Designing a minibinder against a bacterial anti-sigma factor antagonist

This site on a bacterial anti-sigma factor antagonist poses a mixed chemical problem. Exposed hydrophobic side chains lie beside charged residues, hydroxyls and backbone groups, and a binder has to cover the former while paying for any water it strips from the latter. The structures here are computed, as are all effects on binding, and nothing is measured.

The target sequence: MEIDFRTEGATLVAIVRGRMDTVNTPAFEKAVTGAIEPETTVLAFDLSGLNYICSAGLRVFLSTGKTLKSRGGQLLLAESGGPVRKVFQISGFFTLFKHFDTLDAALAQA

The starting binder, 75 residues long: DERFEELFFEFIDELLDAFDSFDEYYERRIRELRRRPLPPEELEELEEELEEERLEVYERYFRRNQRIFIAAILA

Modelled complex:
Amino acid sequence: MEIDFRTEGATLVAIVRGRMDTVNTPAFEKAVTGAIEPETTVLAFDLSGLNYICSAGLRVFLSTGKTLKSRGGQLLLAESGGPVRKVFQISGFFTLFKHFDTLDAALAQA
Amino acid sequence: DERFEELFFEFIDELLDAFDSFDEYYERRIRELRRRPLPPEELEELEEELEEERLEVYERYFRRNQRIFIAAILA
């Protein structure tokens, strides 16, 4: 599992690839929390390369989104597909966080 | 509306916590499957079947508990 960060304007972008499983979720959480700075308000995830996500991984998204919302910001989801998209849908994440078919659409919203 | 969202956050967090052991079990099944000397196409089909099984469990569990959550909120 790989995660890369970049900045697009004021938006922090996280690009995730591979499988987010019970073994590597702690590393994912550490990477996300380390990349978020006090001034970070919008974090957009490019999920196009994510092929599997476990419940522990979803909880990192949940806690991260809660943190951003508490400072008046938002967590955006983009490009999820296949089983990963279905997991987000079933668990109610699309009620809590906006999802976009493309990263460009998410960045335009931000 | 904001109160609903806060309660929904906590509800989802609790449900996801319940899946830790199930996900570990599923991931062990995938690792065991990948150790078998099978053609790549057959492995892919079997992995897809396992993923669909996992999604069915997720969907059943969330659907059941979502009804309980809604009933509790309306009480």
């Amino acid at each position: 599992m790989e995660i890369d960060f970049r900045t697009e304007g004021a938006t922090l972008v996280a690009i995730v690839r591979g499988r987010m499983d019970t073994v590597n979720t702690p590393a994912f959480e550490k990477a996300v929390t380390g990349a978020i700075e006090p001034e970070t308000t919008v974090l957009a995830f490019d999920l196009s390369g994510l092929n599997y996500i476990c419940s522990a991984g979803l909880r990192v998204f949940l806690s991260t989104g809660k943190t951003l919302k508490s400072r008046g910001g938002q967590l955006l989801l983009a490009e999820s597909g296949g089983p990963v998209r279905k997991v987000f849908q079933i668990s109610g994440f699309f009620t809590l966080f906006k999802h976009f078919d493309t990263l460009d659409a998410a960045l335009a919203q931000a | 509306d904001e109160r609903f969202e806060e309660l929904f956050f906590e509800f989802i967090d609790e449900l996801l916590d319940a899946f830790d052991s199930f996900d570990e079990y599923y991931e062990r099944r995938i690792r065991e499957l990948r150790r078998r000397p099978l053609p790549p196409e057959e492995l892919e089909e079997l992995e897809e079947e396992l993923e669909e099984e996992r999604l069915e469990v997720y969907e059943r569990y969330f659907r059941r508990n979502q009804r309980i959550f809604i009933a509790a909120i309306l009480a």

The binder meets the target with two helices. Each design adds substitutions to the parent sequence, meaning the best one so far. Substitutions always belong to the binder, and target residues are identified as such.

Introducing L16F and E27Q into the first helix and Y58F into the second sharply decreases predicted affinity. The larger F16 reaches target L62 and S91, but its backbone no longer hydrogen-bonds to target S55. Q27 keeps target T22 and loses Y52, while F58 lacks the hydroxyl that bonded to the target's S55 backbone. Added nonpolar contact apparently cannot repay these polar losses, though no single substitution can be blamed.

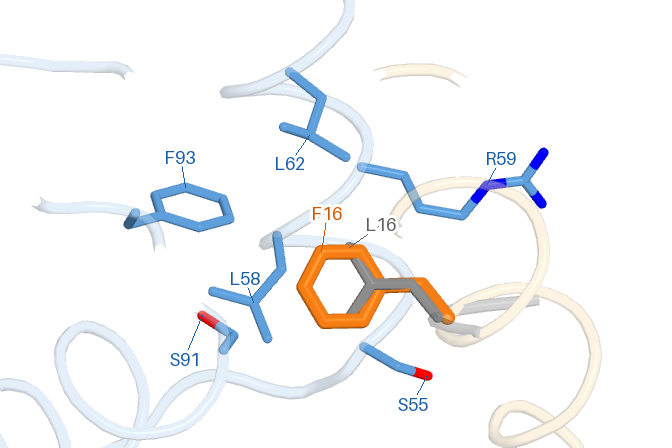
L16F among target S55, L62, S91 and F93, with the old side chain gray, the new one orange and target residues blue. These views use one predicted model apiece and draw its polar contacts as dashes; the text counts only contacts that most of the models share.

The F19L and E27W changes are predicted to hurt binding. Position 19 only grazes target S55 with either side chain. E27, however, hydrogen-bonds to target Y52 and to both the side chain and backbone of T22, whereas the bulky tryptophan finds no lasting partner. That loss is the likelier cause.

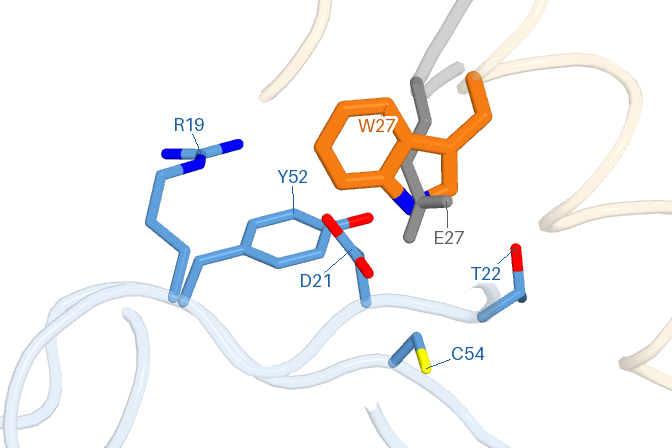
E27W beside target D21, T22 and Y52.

With D13Y, L16H and Y26S, all in the first helix, the modelled interaction is undermined. Y13 still touches target R59 but cannot form the aspartate's salt bridge. H16 hydrogen-bonds to target S55 and S91 while losing F93, and the small S26 no longer reaches target Y52. The new polar contacts seem insufficient compensation.

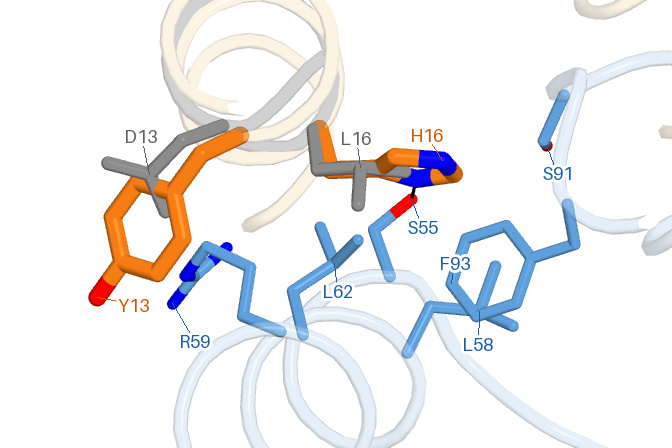
L16H and D13Y with target S55, R59, S91 and F93.

For I12S with E27V, the computed verdict is strongly unfavorable. I12 rests against the target's hydrophobic L62 and F93, and serine retains only L62. Binder L16 also loses target F93. Valine has no side-chain oxygen to accept the hydrogen bonds of E27, so separate parts of the interface probably suffer together.

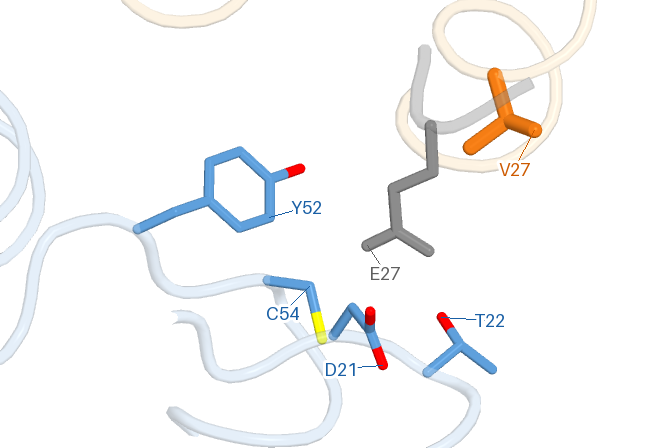
E27V near target D21, T22 and Y52.

Once D17E and E27D are in the sequence, expected affinity is much lower. Both substitutions preserve charge, which points to geometry. The longer E17 loses the salt bridge to target R59, and the shorter D27 reaches target T22 but no longer Y52. A difference of one methylene group can decide whether a carboxylate meets its partner.

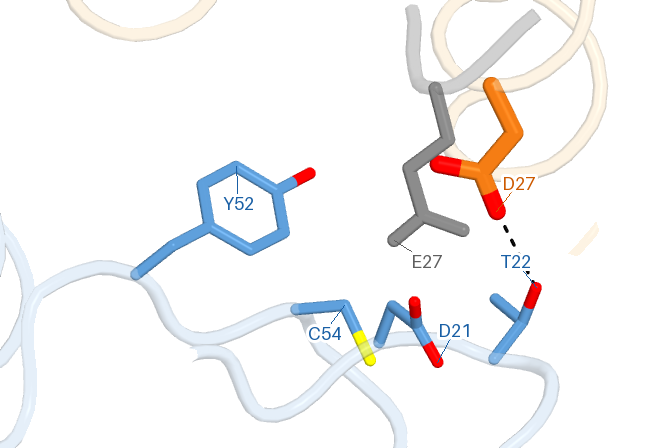
E27D with target T22, Y52 and C54.

Introducing D13Y, D23L and Y26V greatly decreases predicted affinity. D23, in the first helix, hydrogen-bonds to the side chain and backbone of target S55, which leucine only brushes. Y13 trades the salt bridge with target R59 for a bond to the target's S63 backbone, and V26 loses target Y52. Any of these losses may contribute.

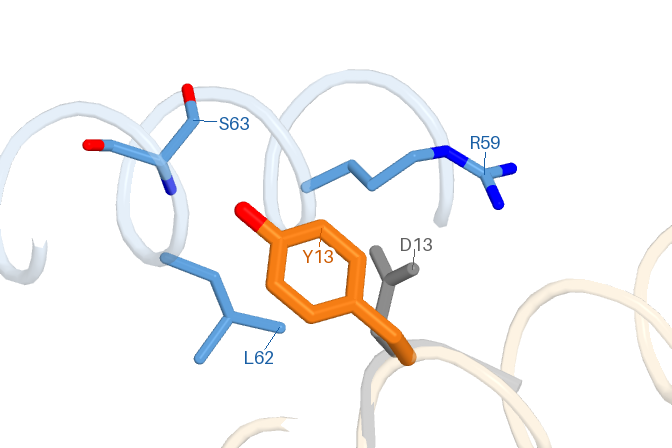
D13Y beside target R59, L62 and S63.

The E5G and D23K changes badly hurt modelled binding. Glycine removes a salt bridge to target K69 and generally makes a helix less stable. K23 reverses the charge and bonds to target Y52 in place of S55. Like leucine, lysine cannot accept side-chain hydrogen bonds, suggesting that position 23 needs an acceptor.

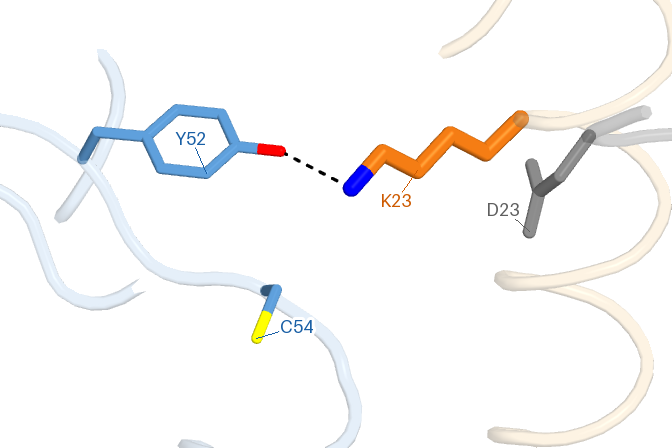
D23K near target Y52 and C54, with the old binder laid onto the new pose.

Due to I12V, D17L and L55I, the predicted interaction is reinforced. V12 stays hydrophobic, keeping target F93 and exchanging L62 for L96. L17 gives up the salt bridge but still lies against target R59, whose side chain has a nonpolar stretch. In the second helix, I55 adds target V87 to its contacts with P83 and K86. A better hydrophobic fit is plausible, although the credit cannot be divided. All three substitutions carry forward into the parent sequence.

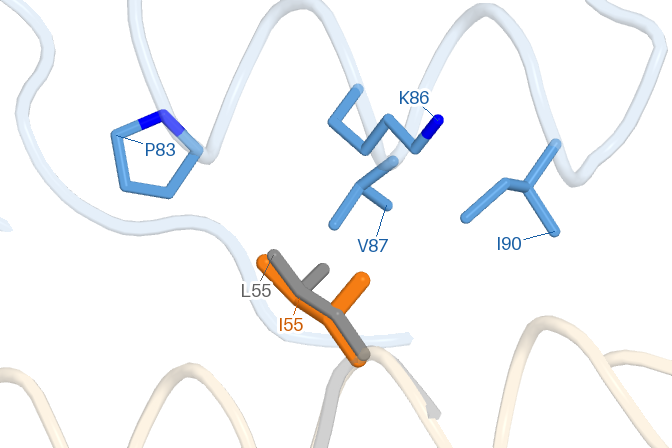
L55I with target P83, K86, V87 and I90.

Looking at L17I, D20N and Y58D, the computed verdict is strongly unfavorable. This design cannot be placed reliably on the target, so there are no new contacts to interpret. In the parent sequence, Y58 bonds to the target's S55 backbone and touches V87. A short, charged aspartate would probably do neither, but the other substitutions may also matter.

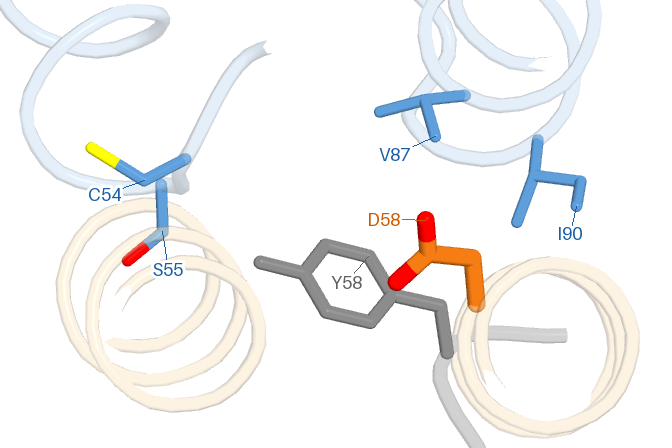
Y58D near target S55, V87 and I90, with the variant laid onto the earlier design's pose.

Once F8Y and L17K are in place, expected affinity is essentially unchanged, and neither is kept. Y8 covers the same target residues as phenylalanine, namely G92, T95 and L96. K17 stays against target R59 despite their like charges, perhaps because its flexible chain can hold the amino group aside.

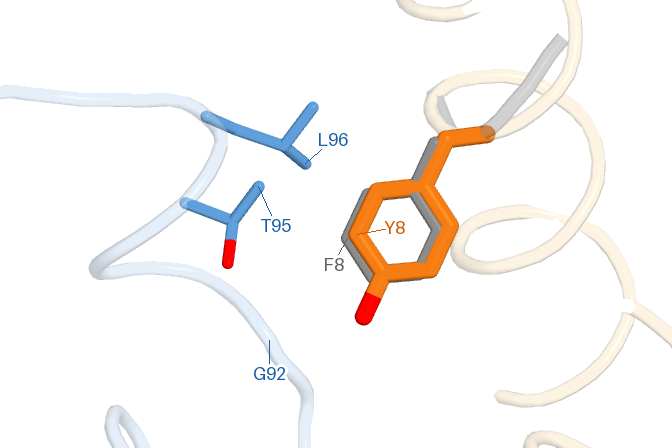
F8Y against target G92, T95 and L96.

Introducing F8Y, D13E and L16R decreases predicted affinity. The binder shifts on the target, with Y8 moving to target L62 and K66 and E13 losing its salt bridge. R16 gives up target S55 and L58 and brings a positive charge beside R59. Since F8Y is tolerated in the preceding design, suspicion falls on the other two substitutions.

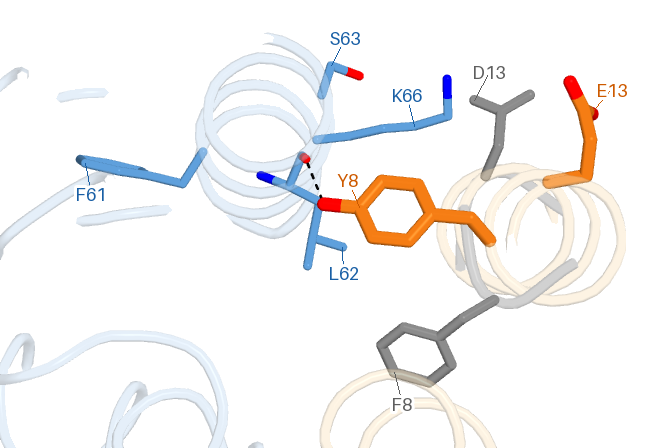
F8Y and D13E near target L62, S63 and K66, with the old binder laid onto the new pose.

The F9Y, P37G and E51D changes hurt computed binding. Y9 retains the ring's contacts and adds hydrogen bonds to the target backbone at L62 and K66. However, the shorter D51 loses target P83, and binder Y58 loses its bond to target S55. Position 37 lies in a loop without steady target contact, so any effect of glycine would be indirect, perhaps through flexibility.

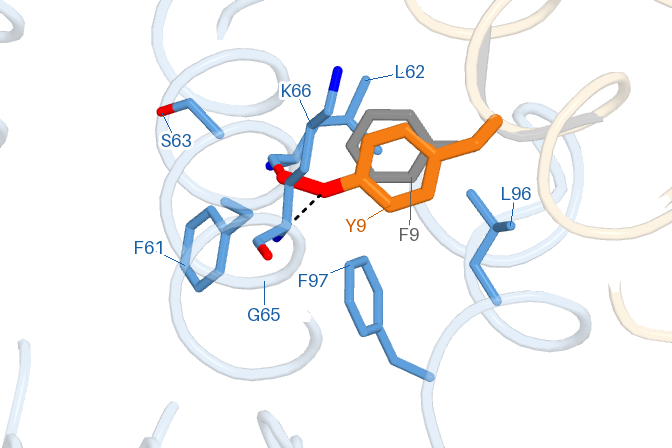
F9Y among target L62, K66, L96 and F97.

With E24Q and I55V, the modelled interaction is largely undisturbed, and the parent sequence stands. Q24 touches target T22 as glutamate does. The smaller V55 loses target P83 and V87, while contacts around binder F9 and V12 rearrange. This cautions against crediting the earlier gain to the target V87 contact alone.

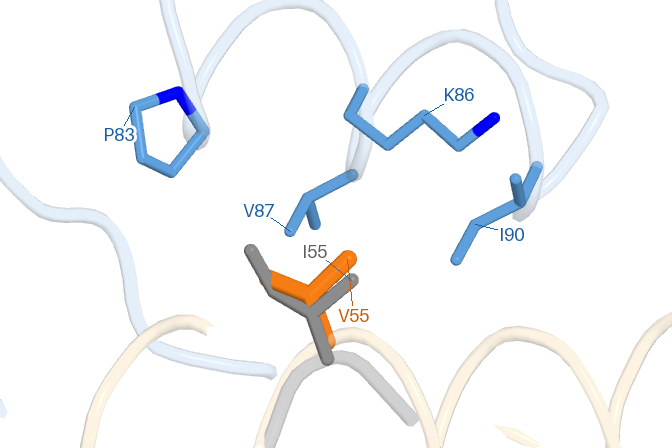
I55V beside target P83, K86 and V87.

For E5L with Q66Y, the predicted verdict is favorable, and both substitutions join the parent sequence. By now E5 only skims target K69 and L96, and leucine likewise skims T95 and L96. In the second helix, Y66 loses the glutamine's hydrogen bond to the target's I90 backbone and gains no steady partner. The contacts do not explain this improvement.

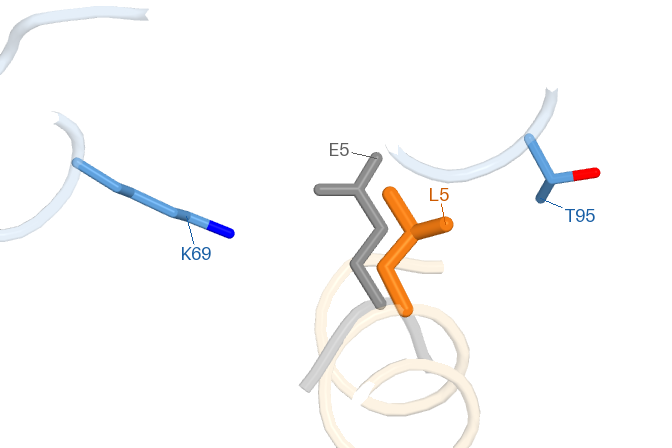
E5L near target K69 and T95.

Once L17Q and D20F are in the sequence, expected affinity is about the same, and neither is retained. Q17 continues to rest against target R59. F20 exchanges a hydrogen bond to target S55 for contact with T22 and A56, which may be a roughly even trade.

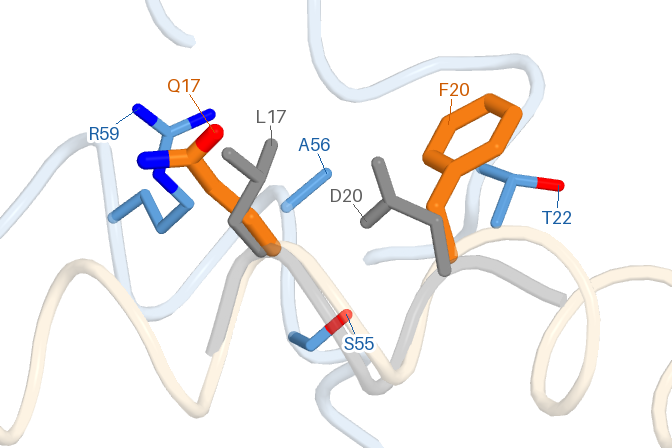
D20F and L17Q with target T22, S55, A56 and R59.

Introducing F9Y, F19E and E27D decreases predicted affinity. Y9 again bonds to the target backbone, and D27 again falls short of target Y52. E19 gains a hydrogen bond to target S55, but binder L16, D20 and Y58 all lose theirs to that serine. The new partner may disrupt an existing network.

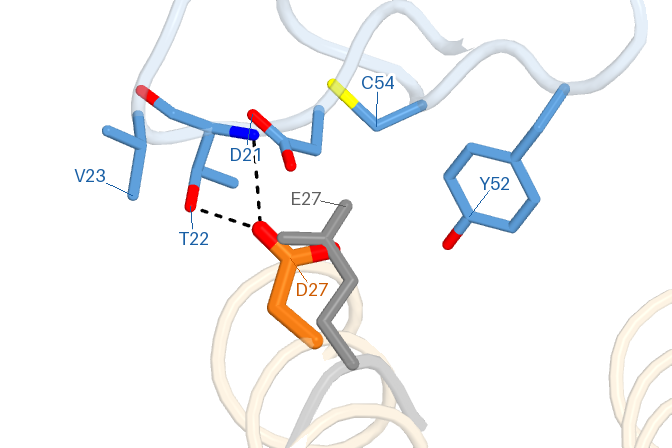
E27D among target D21, T22, V23 and Y52.

The best design overall carries E5L, I12V, D17L, L55I and Q66Y. It has a confidently modelled interface and is predicted to bind far better than the starting binder.

Its sequence: DERFLELFFEFVDELLLAFDSFDEYYERRIRELRRRPLPPEELEELEEELEEERIEVYERYFRRNYRIFIAAILA

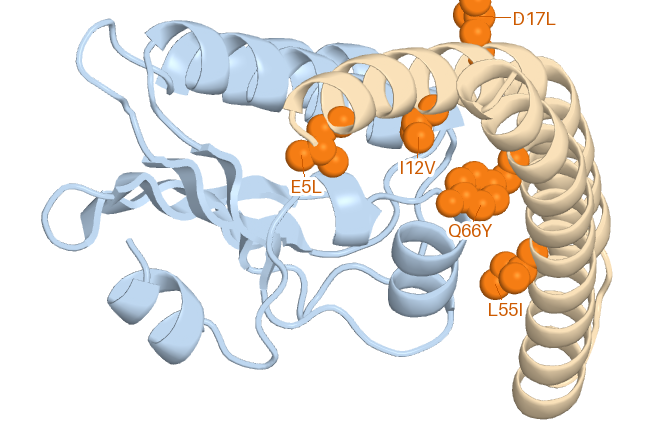
The whole final complex, with the target pale blue, the binder pale orange and side chains that differ from the start as orange spheres.

On the polar side of this site, the predictions favor precisely placed hydrogen bonds. Binder E27 spans target T22 and Y52, while binder D23 and the hydroxyl of Y58 engage target S55, and binder D13 pairs with target R59. Every design that replaces one of these residues fares worse in the computation, although always alongside other substitutions. Even replacements that preserve charge deserve caution at positions 13 and 27.

On the nonpolar side, the predictions favor aromatic rings at binder positions 8 and 9, a branched hydrophobic residue at 12 and leucine at 16, together covering target L58, L62, F93 and L96. An aliphatic side chain at binder position 55 suits the surface around target P83 and K86, and binder positions 17, 20 and 24 appear more permissive. The choices to avoid are polar or bulky replacements for L16, serine at 12, removal of the acceptors at 23 and 27, and new hydrogen bonds gained at the expense of the network around target S55.